# An antibody Fv against an archaeal nucleotidyltransferase domain

The starting design was an antibody Fv that lay across several helices and a short strand of an archaeal polymerase beta nucleotidyltransferase domain-containing protein. All structures and outcomes here were predicted by computer, and none was tested experimentally.

Target sequence: MAELKKQERSIIKVLENEKDILFAYLFGSYAKGTQDEKSDIDIAVYLIDEKILEKYPLYPSKIAIRIEDVLDKKKVDVRILNGSTLRFRNQVLMHGKLLHSKDEKKRIEFETSSLDQYYDFKPHIDRYDAARRARLGV

Starting design: VH: QVQLQQSGPRLVRPSQTLSLTCAISGDSVSELGSYWNWIRQSPSRGLEWLGYTYYFSKWSNDYAVSVKSRITVNPDTSRNQFTLQLNSVTPEDTALYYCARTDSGRYFDYWGQGTLVTVSS VL: QSALTQPASVSGSPGQSITISCTGTSSDVKIHGSVSWYQQHPDKAPKVLLYYVIRRPSGVSSRFSGSKSGNTASLTISGLQAEDQADYHCSSFVSSGTYVFGGGTKLTVL

The predicted pose of the binder on its target:
């Protein structure tokens, strides 16, 4: 617990200094508390303007490296929330932990809009999953 | 476990400033992801969110449009508390006032005990 | 005049299911995936039952469930019990960056 909180503070410091990141979440095993020594630290970021990726397509990898540089022997994965799938956004919002935010109005609008769209699409997700299970005999 | 303890006057004269304090235990007023709100309740208007303060690298506020010109919510890190100031009160500001915490702006998970404030001469 | 419309009262008998609605009143007040529900007994502060329309915080009975369709969110209480007699409030985040509450619903257990 003390080591994880120290890691989070170091991660937050990097995220604060990134002018192109609007808000960010920890997700995956570290957010759920199910991590082991080999687990990646999964971070989802929302960019102020996703057009930065047209000019700097490796920006997520750059952020991952900057975070790894302040942590000891941890692997970091950075994923972009802008334009991501509804299933991924739902995973982050339901199980993730907010690390940093520069604009809470936009972040809350992102959360509520993503959940609203997920609810509208959920009947299709459920039908697809049921059809897939039937094909696999499970 | 978070506890919120309110204090402040129960009677305020019209045109004066209503000031309330909410003391926090079990959390820090500067804890990332914690939002410190004021909400009031009256028979005529029901529950009414007034505003909050929170900390991400700096202190920020948001306020309800209905009170935005008259309200201030301030943190006090040295005393681990936050305050409400509502200027130029009228009898329509008579209500039961609550402080409350929000986790990441999602829902109000901890509430103070409530303070009934009467505005009358 | 609440931004969210709730029925003023509902009633039910023990063991029944009841539903309380919460509807946005204009295009500026639209029900989103941010709806939460609160139970309030007399002389007590509200207590959260649901957030994100369907999510129950730890310790909230599974008898409380939520749904949303269009601009209306609903709270359903199954297996109605005497202690469910209380006021119920919905809340939502609106596009202006503020929180709003419904006018409240008094539930009477007959």
């Amino acid at each position: 617990m003390a080591e994880l909180k120290k890691q989070e503070r170091s991660i937050i410091k990097v995220l604060e200094n990134e002018k192109d990141i609007l808000f960010a979440y920890l997700f995956g095993s570290y957010a759920k508390g199910t991590q082991d020594e080999k687990s990646d630290i999964d971070i989802a970021v929302y960019l102020i303007d996703e057009k930065i990726l047209e000019k700097y397509p490796l920006y997520p990898s750059k952020i991952a490296i900057r975070i790894e540089d302040v942590l000891d022997k941890k692997k970091v994965d950075v994923r972009i929330l802008n334009g991501s799938t509804l299933r991924f956004r739902n995973q982050v919002l339901m199980h993730g932990k907010l690390l940093h935010s520069k604009d809470e109005k936009k972040r809350i609008e992102f959360e509520t809009s993503s959940l609203d769209q997920y609810y509208d699409f959920k009947p299709h997700i459920d039908r697809y999953d049921a059809a897939r299970r039937a094909r696999l005999g499970v | 476990q978070v506890q919120l303890q309110q204090s402040g006057p129960r009677l305020v004269r019209p045109s004066q400033t209503l000031s309330l304090t909410c003391a926090i235990s079990g959390d820090s007023v500067s804890e990332l992801g914690s939002y410190w709100n004021w909400i009031r309740q009256s028979p005529s208007r029901g529950l009414e969110w007034l505003g909050y303060t929170y900390y991400f690298s700096k202190w920020s506020n948001d306020y309800a449009v209905s009170v935005k010109s008259r309200i201030t919510v301030n943190p006090d890190t040295s005393r681990n508390q936050f305050t409400l100031q509502l200027n130029s009160v009228t009898p329509e500001d008579t209500a039961l006032y609550y402080c409350a915490r929000t986790d990441s702006g999602r829902y109000f998970d901890y509430w103070g005990q409530g303070t009934l404030v009467t505005v009358s001469s | 005049q609440s931004a969210l419309t709730q029925p003023a009262s509902v009633s039910g008998s023990p063991g029944q299911s009841i539903t309380i609605s919460c509807t946005g009143t204009s295009s500026d007040v639209k029900i989103h995936g941010s709806v939460s529900w609160y139970q309030q007994h007399p002389d007590k502060a509200p207590k959260v039952l649901l957030y994100y329309v369907i999510r129950r915080p730890s310790g909230v009975s599974s008898r409380f469930s939520g749904s949303k369709s269009g601009n209306t969110a609903s709270l359903t209480i199954s297996g109605l019990q005497a202690e469910d007699q209380a006021d119920y409030h919905c809340s939502s985040f609106v596009s202006s960056g503020t929180y709003v509450f419904g006018g409240g619903t008094k539930l009477t257990v007959l």

Binder residues carry H: for the heavy chain or L: for the light, target residues have no prefix, and numbering is sequential along each chain.

The heavy chain covered the strand, with H:Phe56 against Leu98, His100 and Ser101. On the flanking helices, H:Tyr35 and H:Tyr54 met Glu104, H:Ser57 hydrogen-bonded to Glu16, and H:Arg106 formed a salt bridge with Glu111. The light chain followed the helical surface from Ile108 to Tyr119 and reached Met94 through L:Tyr52 and L:Arg55.

## The strand and its flanking glutamates

The first design combined H:Y54F, H:R106W and L:S96T, for a large predicted loss. In CDR-H3, tryptophan removed the charge that had paired with Glu111, while phenylalanine in CDR-H2 dropped a hydroxyl near Glu104. L:Ser96 in CDR-L3 had only grazed Lys105. The salt bridge was a plausible cost, but the complex could not be modelled reliably enough to tell.

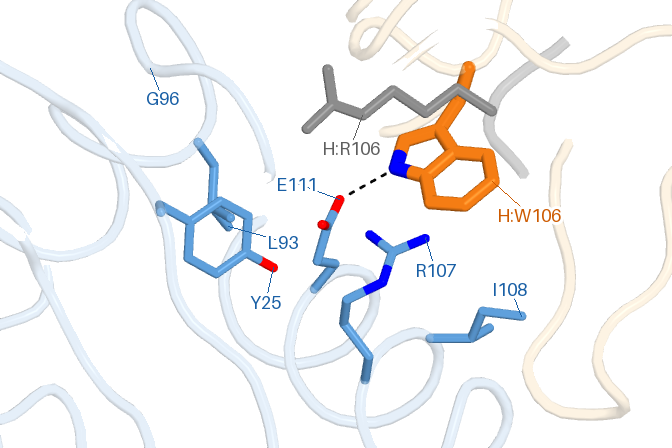
H:R106W near Tyr25, Leu93, Arg107 and Glu111, with the old side chain gray, the new one orange and target residues blue. In every panel, a dashed line is a polar contact in that particular model; the text counts only contacts that most of the models share.

H:S57H, L:G33D and L:S96Q also gave a large predicted loss against the start. Histidine replaced the serine bonded to Glu16, and aspartate put a negative charge in CDR-L1 near Asp116. Repulsion there would make sense, although the Fv's placement was too uncertain to show it.

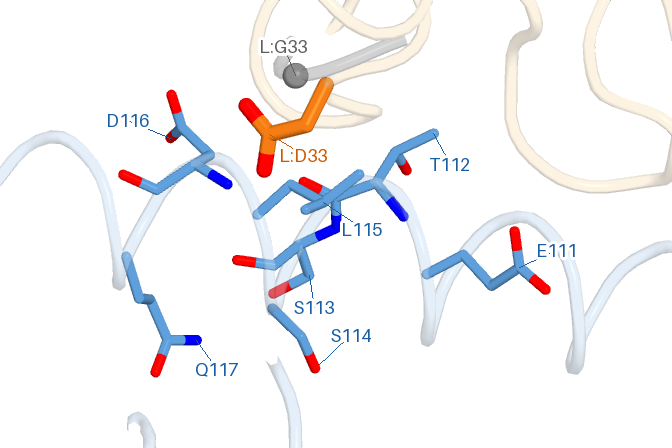
L:G33D, with the variant laid onto the earlier design's pose, beside Thr112, Leu115 and Asp116.

A predicted loss followed from H:F56R, L:S34F and L:V94P. Arginine brought charge to the contact with Leu98, and phenylalanine added bulk where a serine had rested on Thr112. L:Val94 had made no lasting contact. Without a dependable pose, the effects could not be separated.

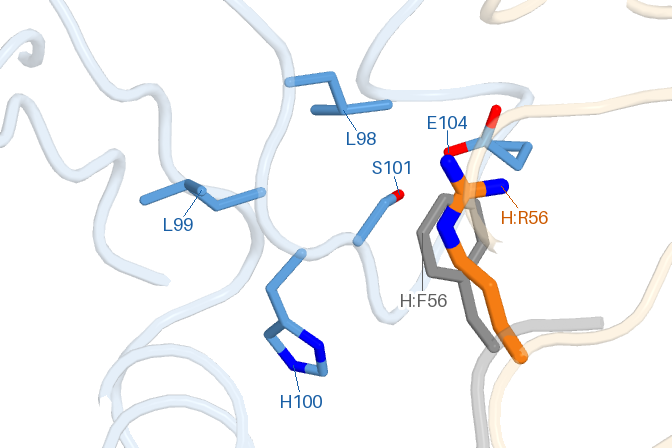
H:F56R beside Leu98, His100, Ser101 and Glu104.

Combining H:S57K, H:S104Y and L:R55M produced a predicted loss too. All had been hydrogen-bonding positions: H:Ser57 to Glu16, the H:Ser104 backbone to Arg107, and L:Arg55 to the Met94 backbone. Tyrosine may have been too large for the serine's place against Leu98, but the new contacts remained unresolved.

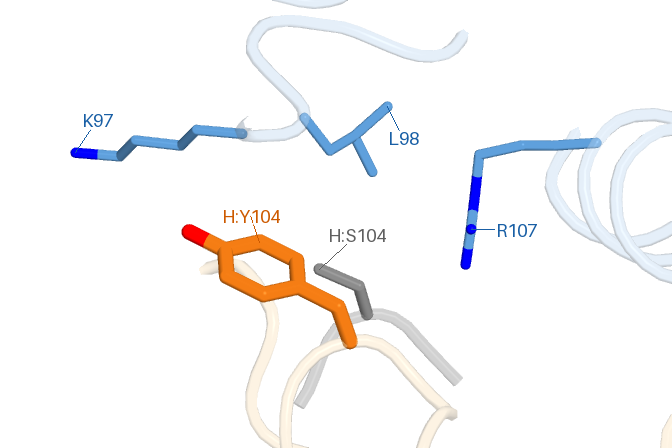
H:S104Y with Lys97, Leu98 and Arg107.

The design with H:Y35R, H:R106K and L:G33H came out as a predicted loss. It gave up the ring against Glu104, shortened the reach of the charge facing Glu111 and added bulk near Leu115. No trustworthy arrangement emerged to say which mattered.

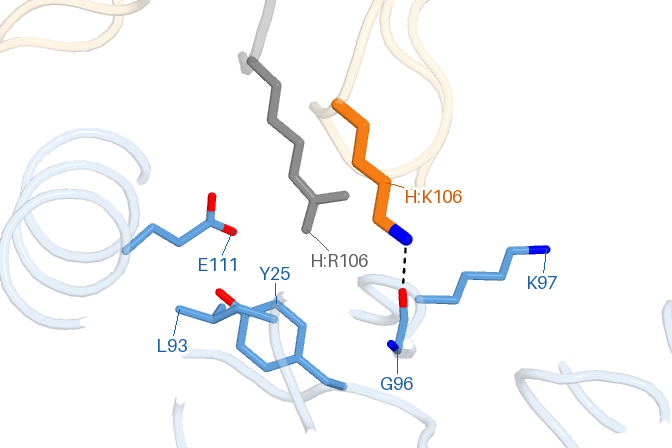
H:R106K among Tyr25, Leu93, Gly96 and Glu111.

For H:S104W, L:Y52I and L:S95Y, the result was again a predicted loss. Isoleucine could not reproduce the tyrosine's hydrogen bond to Glu111, and large rings replaced serines beside Leu98 and Glu109. Crowding was possible, though the pose was again uncertain.

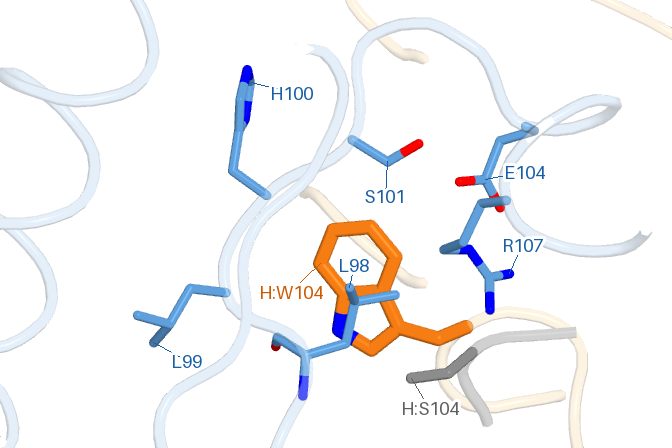
H:S104W near Leu98, Ser101, Glu104 and Arg107.

H:F56M alone brought a predicted gain. Methionine kept the contacts with Leu98 and Ser101 and exchanged His100 for Glu104, while H:Leu32 moved from Ile12 to Leu99. A flexible, nonpolar side chain probably followed the strand's surface better than a rigid ring. This became the best design so far, and the swap was carried forward.

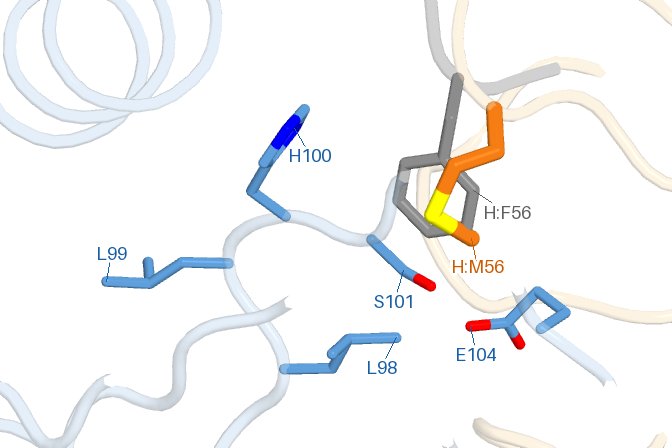
H:F56M against Leu98, His100, Ser101 and Glu104.

Adding H:Y54N, H:R106Y and L:F93I to it caused a large predicted loss. The swaps removed aromatic rings from Glu104 and Ile108 and the positive charge from Glu111, and left no reliable pose. Every design replacing H:Arg106 had fared poorly, though always with other swaps present.

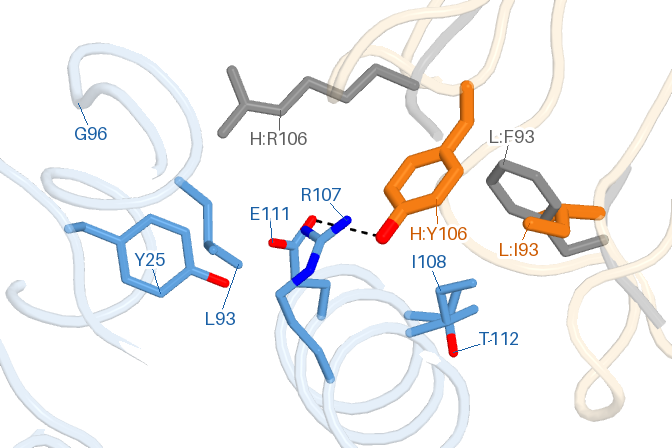
H:R106Y and L:F93I around Leu93, Arg107, Ile108 and Glu111.

## The CDR1 loops, facing Ile12 and Asp116

L:I31L left the prediction essentially unchanged and was not kept. The isoleucine in CDR-L1 had only brushed Asp116, and leucine found no steady partner. Exchanging similar side chains at the rim apparently mattered little.

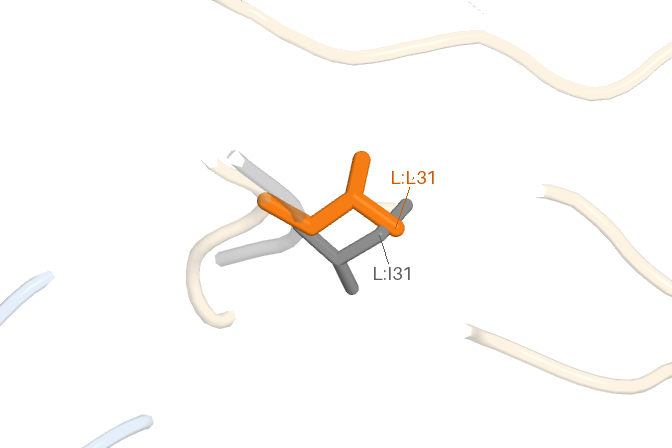
L:I31L, with no target residue close enough to be drawn.

H:L32Y, L:H32R and L:G33A together delivered a large predicted gain. In CDR-H1, tyrosine traded the leucine's contact with Leu99 for one with Ile12 and a hydrogen bond to Glu16. In CDR-L1, arginine stayed against Thr112 and added salt bridges to Glu109 and Asp116, a natural match for that acidic surface. L:Ala33 settled against Leu115, Asp116 and Tyr119, where glycine had made little contact, and its backbone bonded to Asp116. No swap could be credited alone, and all three went into the new best design so far.

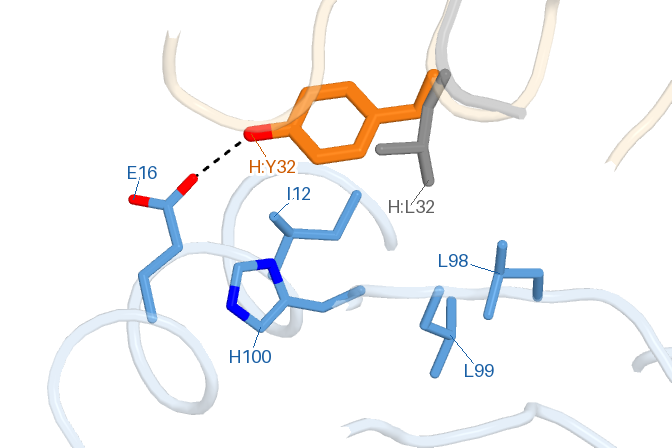
H:L32Y beside Ile12, Glu16 and Leu99.

On that background, H:Y35T, L:R32K and L:R55F led to a large predicted loss. Threonine lost the tyrosine's hold on Glu104. Lysine still touched Thr112 but formed neither of the arginine's salt bridges, suggesting that charge alone was not enough there. Phenylalanine lay against Met94 as L:Arg55 had, though L:Tyr52 lost its contact with that methionine. The missing polar contacts seemed the likeliest cause.

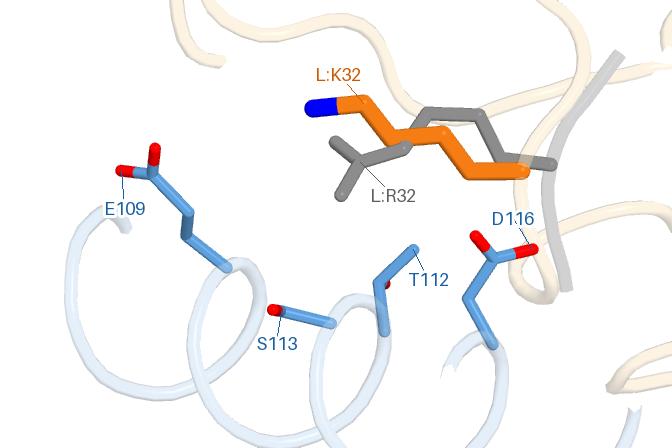
L:R32K with Glu109, Thr112 and Asp116.

A predicted gain came with H:Y32P, L:R55Y and L:F93K. Proline gave up the bond to Glu16 but nestled against the nonpolar Ile12 and Leu99. L:Tyr55 retained the Met94 contact and added a hydrogen bond to Asn90. In CDR-L3, lysine exchanged the contact with Ile108 for a salt bridge to Glu111, at the price of sitting near the like-charged Arg107.

The Fv also shifted, bringing H:Tyr35 onto Leu98 and H:Glu31 into a salt bridge with Lys97, though close to Glu8. The benefit may therefore have come from the overall fit. With these swaps kept, this became the best design so far.

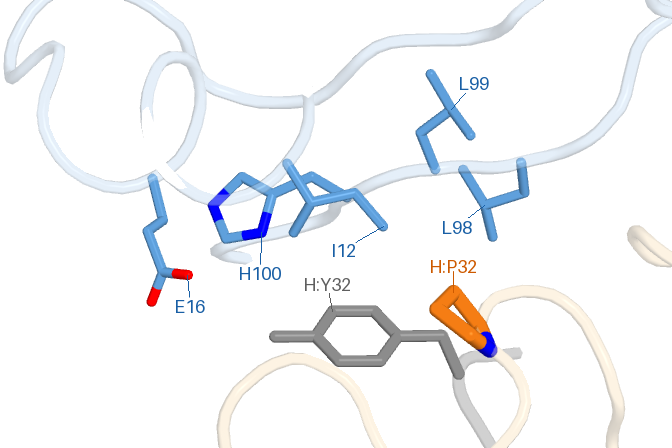
H:Y32P near Ile12, Glu16 and Leu99.

## Around Met94 and Lys97

H:E31N, H:G33T and L:Y52M resulted in a large predicted loss. Asparagine forfeited the glutamate's salt bridges to Lys5 and Lys97. Methionine in CDR-L2 preserved the nonpolar contacts with Met94 and Leu115 but lacked the tyrosine's bonds to Glu111 and the Leu93 backbone. The pose shifted, with H:Thr33 meeting Leu98 while H:Tyr35 and H:Met56 left it. Either chain could have been responsible.

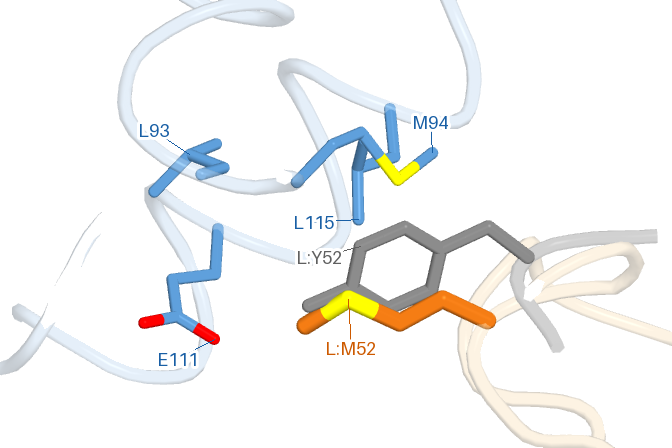
L:Y52M among Leu93, Met94, Glu111 and Leu115.

The single swap H:S104D gave a large predicted loss. Aspartate kept the serine's hydrogen bond to the Leu98 backbone and added contact with Lys97 and Leu98, so its own contacts did not explain the result. Elsewhere, H:Tyr35 came off Leu98, and H:Arg106 off Met94 and His95. A carboxylate is costly to take out of water, and fitting one here may also have unsettled CDR-H3.

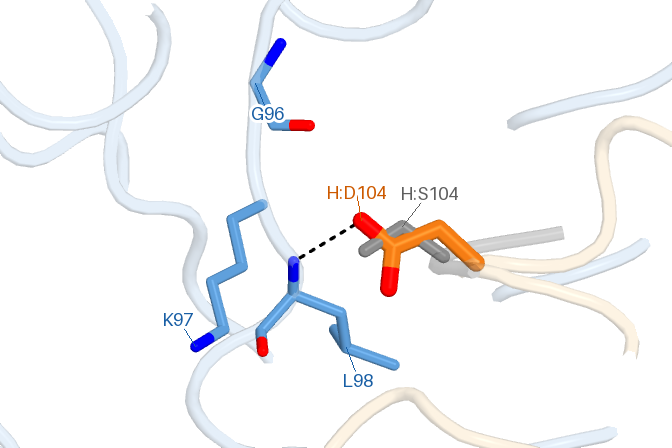
H:S104D beside Gly96, Lys97 and Leu98.

With H:E31Y, H:P32L and L:A33F, the predicted loss was again large. Tyrosine hydrogen-bonded to Lys97 but could not replace the salt bridges, while leucine kept Ile12 and Leu99 and added Leu98. Phenylalanine reached Tyr119 but lost the alanine's backbone bond to Asp116. The extra nonpolar contact apparently did not repay the polar interactions given up.

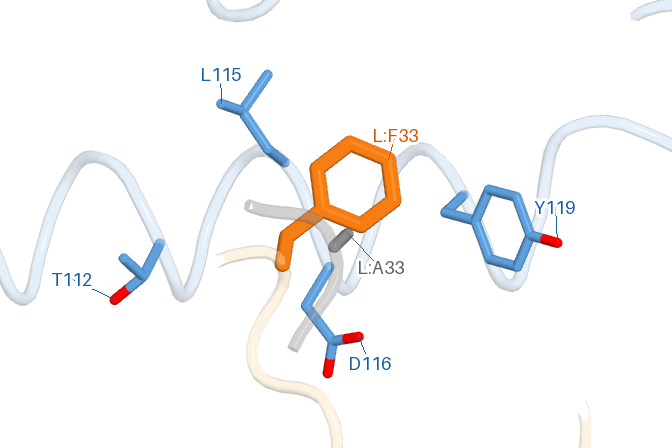
L:A33F with Thr112, Leu115, Asp116 and Tyr119.

L:Y55H by itself was a predicted loss. Histidine remained against Met94 but made no bond to Asn90, presumably because it was too short. Across the interface, H:Pro32 left Ile12 and H:Ser104 lost its bond to the Leu98 backbone, so the tyrosine may have helped to seat the whole Fv.

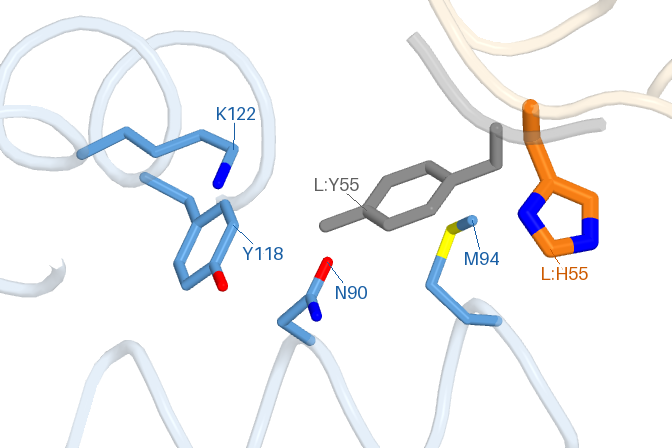
L:Y55H near Asn90, Met94, Tyr118 and Lys122.

Swapping in tryptophan with L:Y52W likewise brought a predicted loss. The larger ring still covered Leu93, Met94 and Leu115, and the residue gained a backbone bond to Tyr119. As with methionine, however, the bonds to Glu111 and the Leu93 backbone disappeared, which pointed to the tyrosine's hydroxyl as the useful feature.

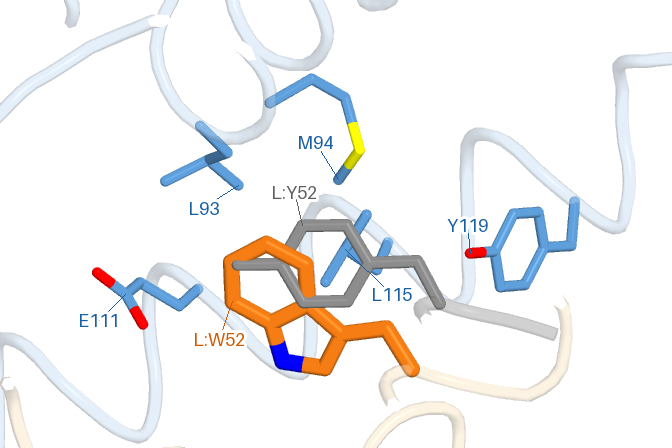
L:Y52W among Leu93, Met94, Glu111, Leu115 and Tyr119.

## The whole interface

The best design overall carried H:L32P, H:F56M, L:H32R, L:G33A, L:R55Y and L:F93K relative to the start. It represented a large predicted gain, and its interface was modelled with confidence.

Final design: VH: QVQLQQSGPRLVRPSQTLSLTCAISGDSVSEPGSYWNWIRQSPSRGLEWLGYTYYMSKWSNDYAVSVKSRITVNPDTSRNQFTLQLNSVTPEDTALYYCARTDSGRYFDYWGQGTLVTVSS VL: QSALTQPASVSGSPGQSITISCTGTSSDVKIRASVSWYQQHPDKAPKVLLYYVIYRPSGVSSRFSGSKSGNTASLTISGLQAEDQADYHCSSKVSSGTYVFGGGTKLTVL

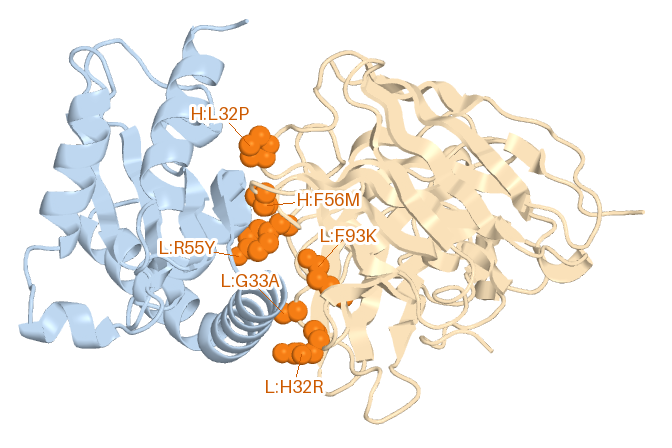
The whole final complex, with the target pale blue, the binder pale orange and side chains that differ from the start as orange spheres.

Around the strand, the predictions favored modest nonpolar side chains: H:Met56 against Leu98 and His100, and H:Pro32 against Ile12 and Leu99. They also favored the small, neutral H:Ser104 at the Leu98 backbone. Polar partners surrounded this patch, with H:Glu31 facing Lys5 and Lys97, H:Tyr35 bonded to Glu104, H:Ser57 to Glu16, and H:Arg106 now to the backbones of Leu93 and Gly96.

Beside Met94, the preference was for L:Tyr52 and L:Tyr55, each offering a ring for the methionine and a hydroxyl for nearby polar groups. The acidic helix was matched by L:Arg32 at Asp116 and L:Lys93 at Glu111, with the small L:Ala33 against Leu115.

Single swaps supported H:Met56, H:Ser104, L:Tyr52 and L:Tyr55 most directly, while the other preferences rested on combinations. The predictions argued against acidic or bulky side chains in place of H:Ser104 or L:Ala33, against replacing H:Arg106, and against CDR-L2 swaps that kept the contact with Met94 but lost the tyrosines' hydrogen bonds.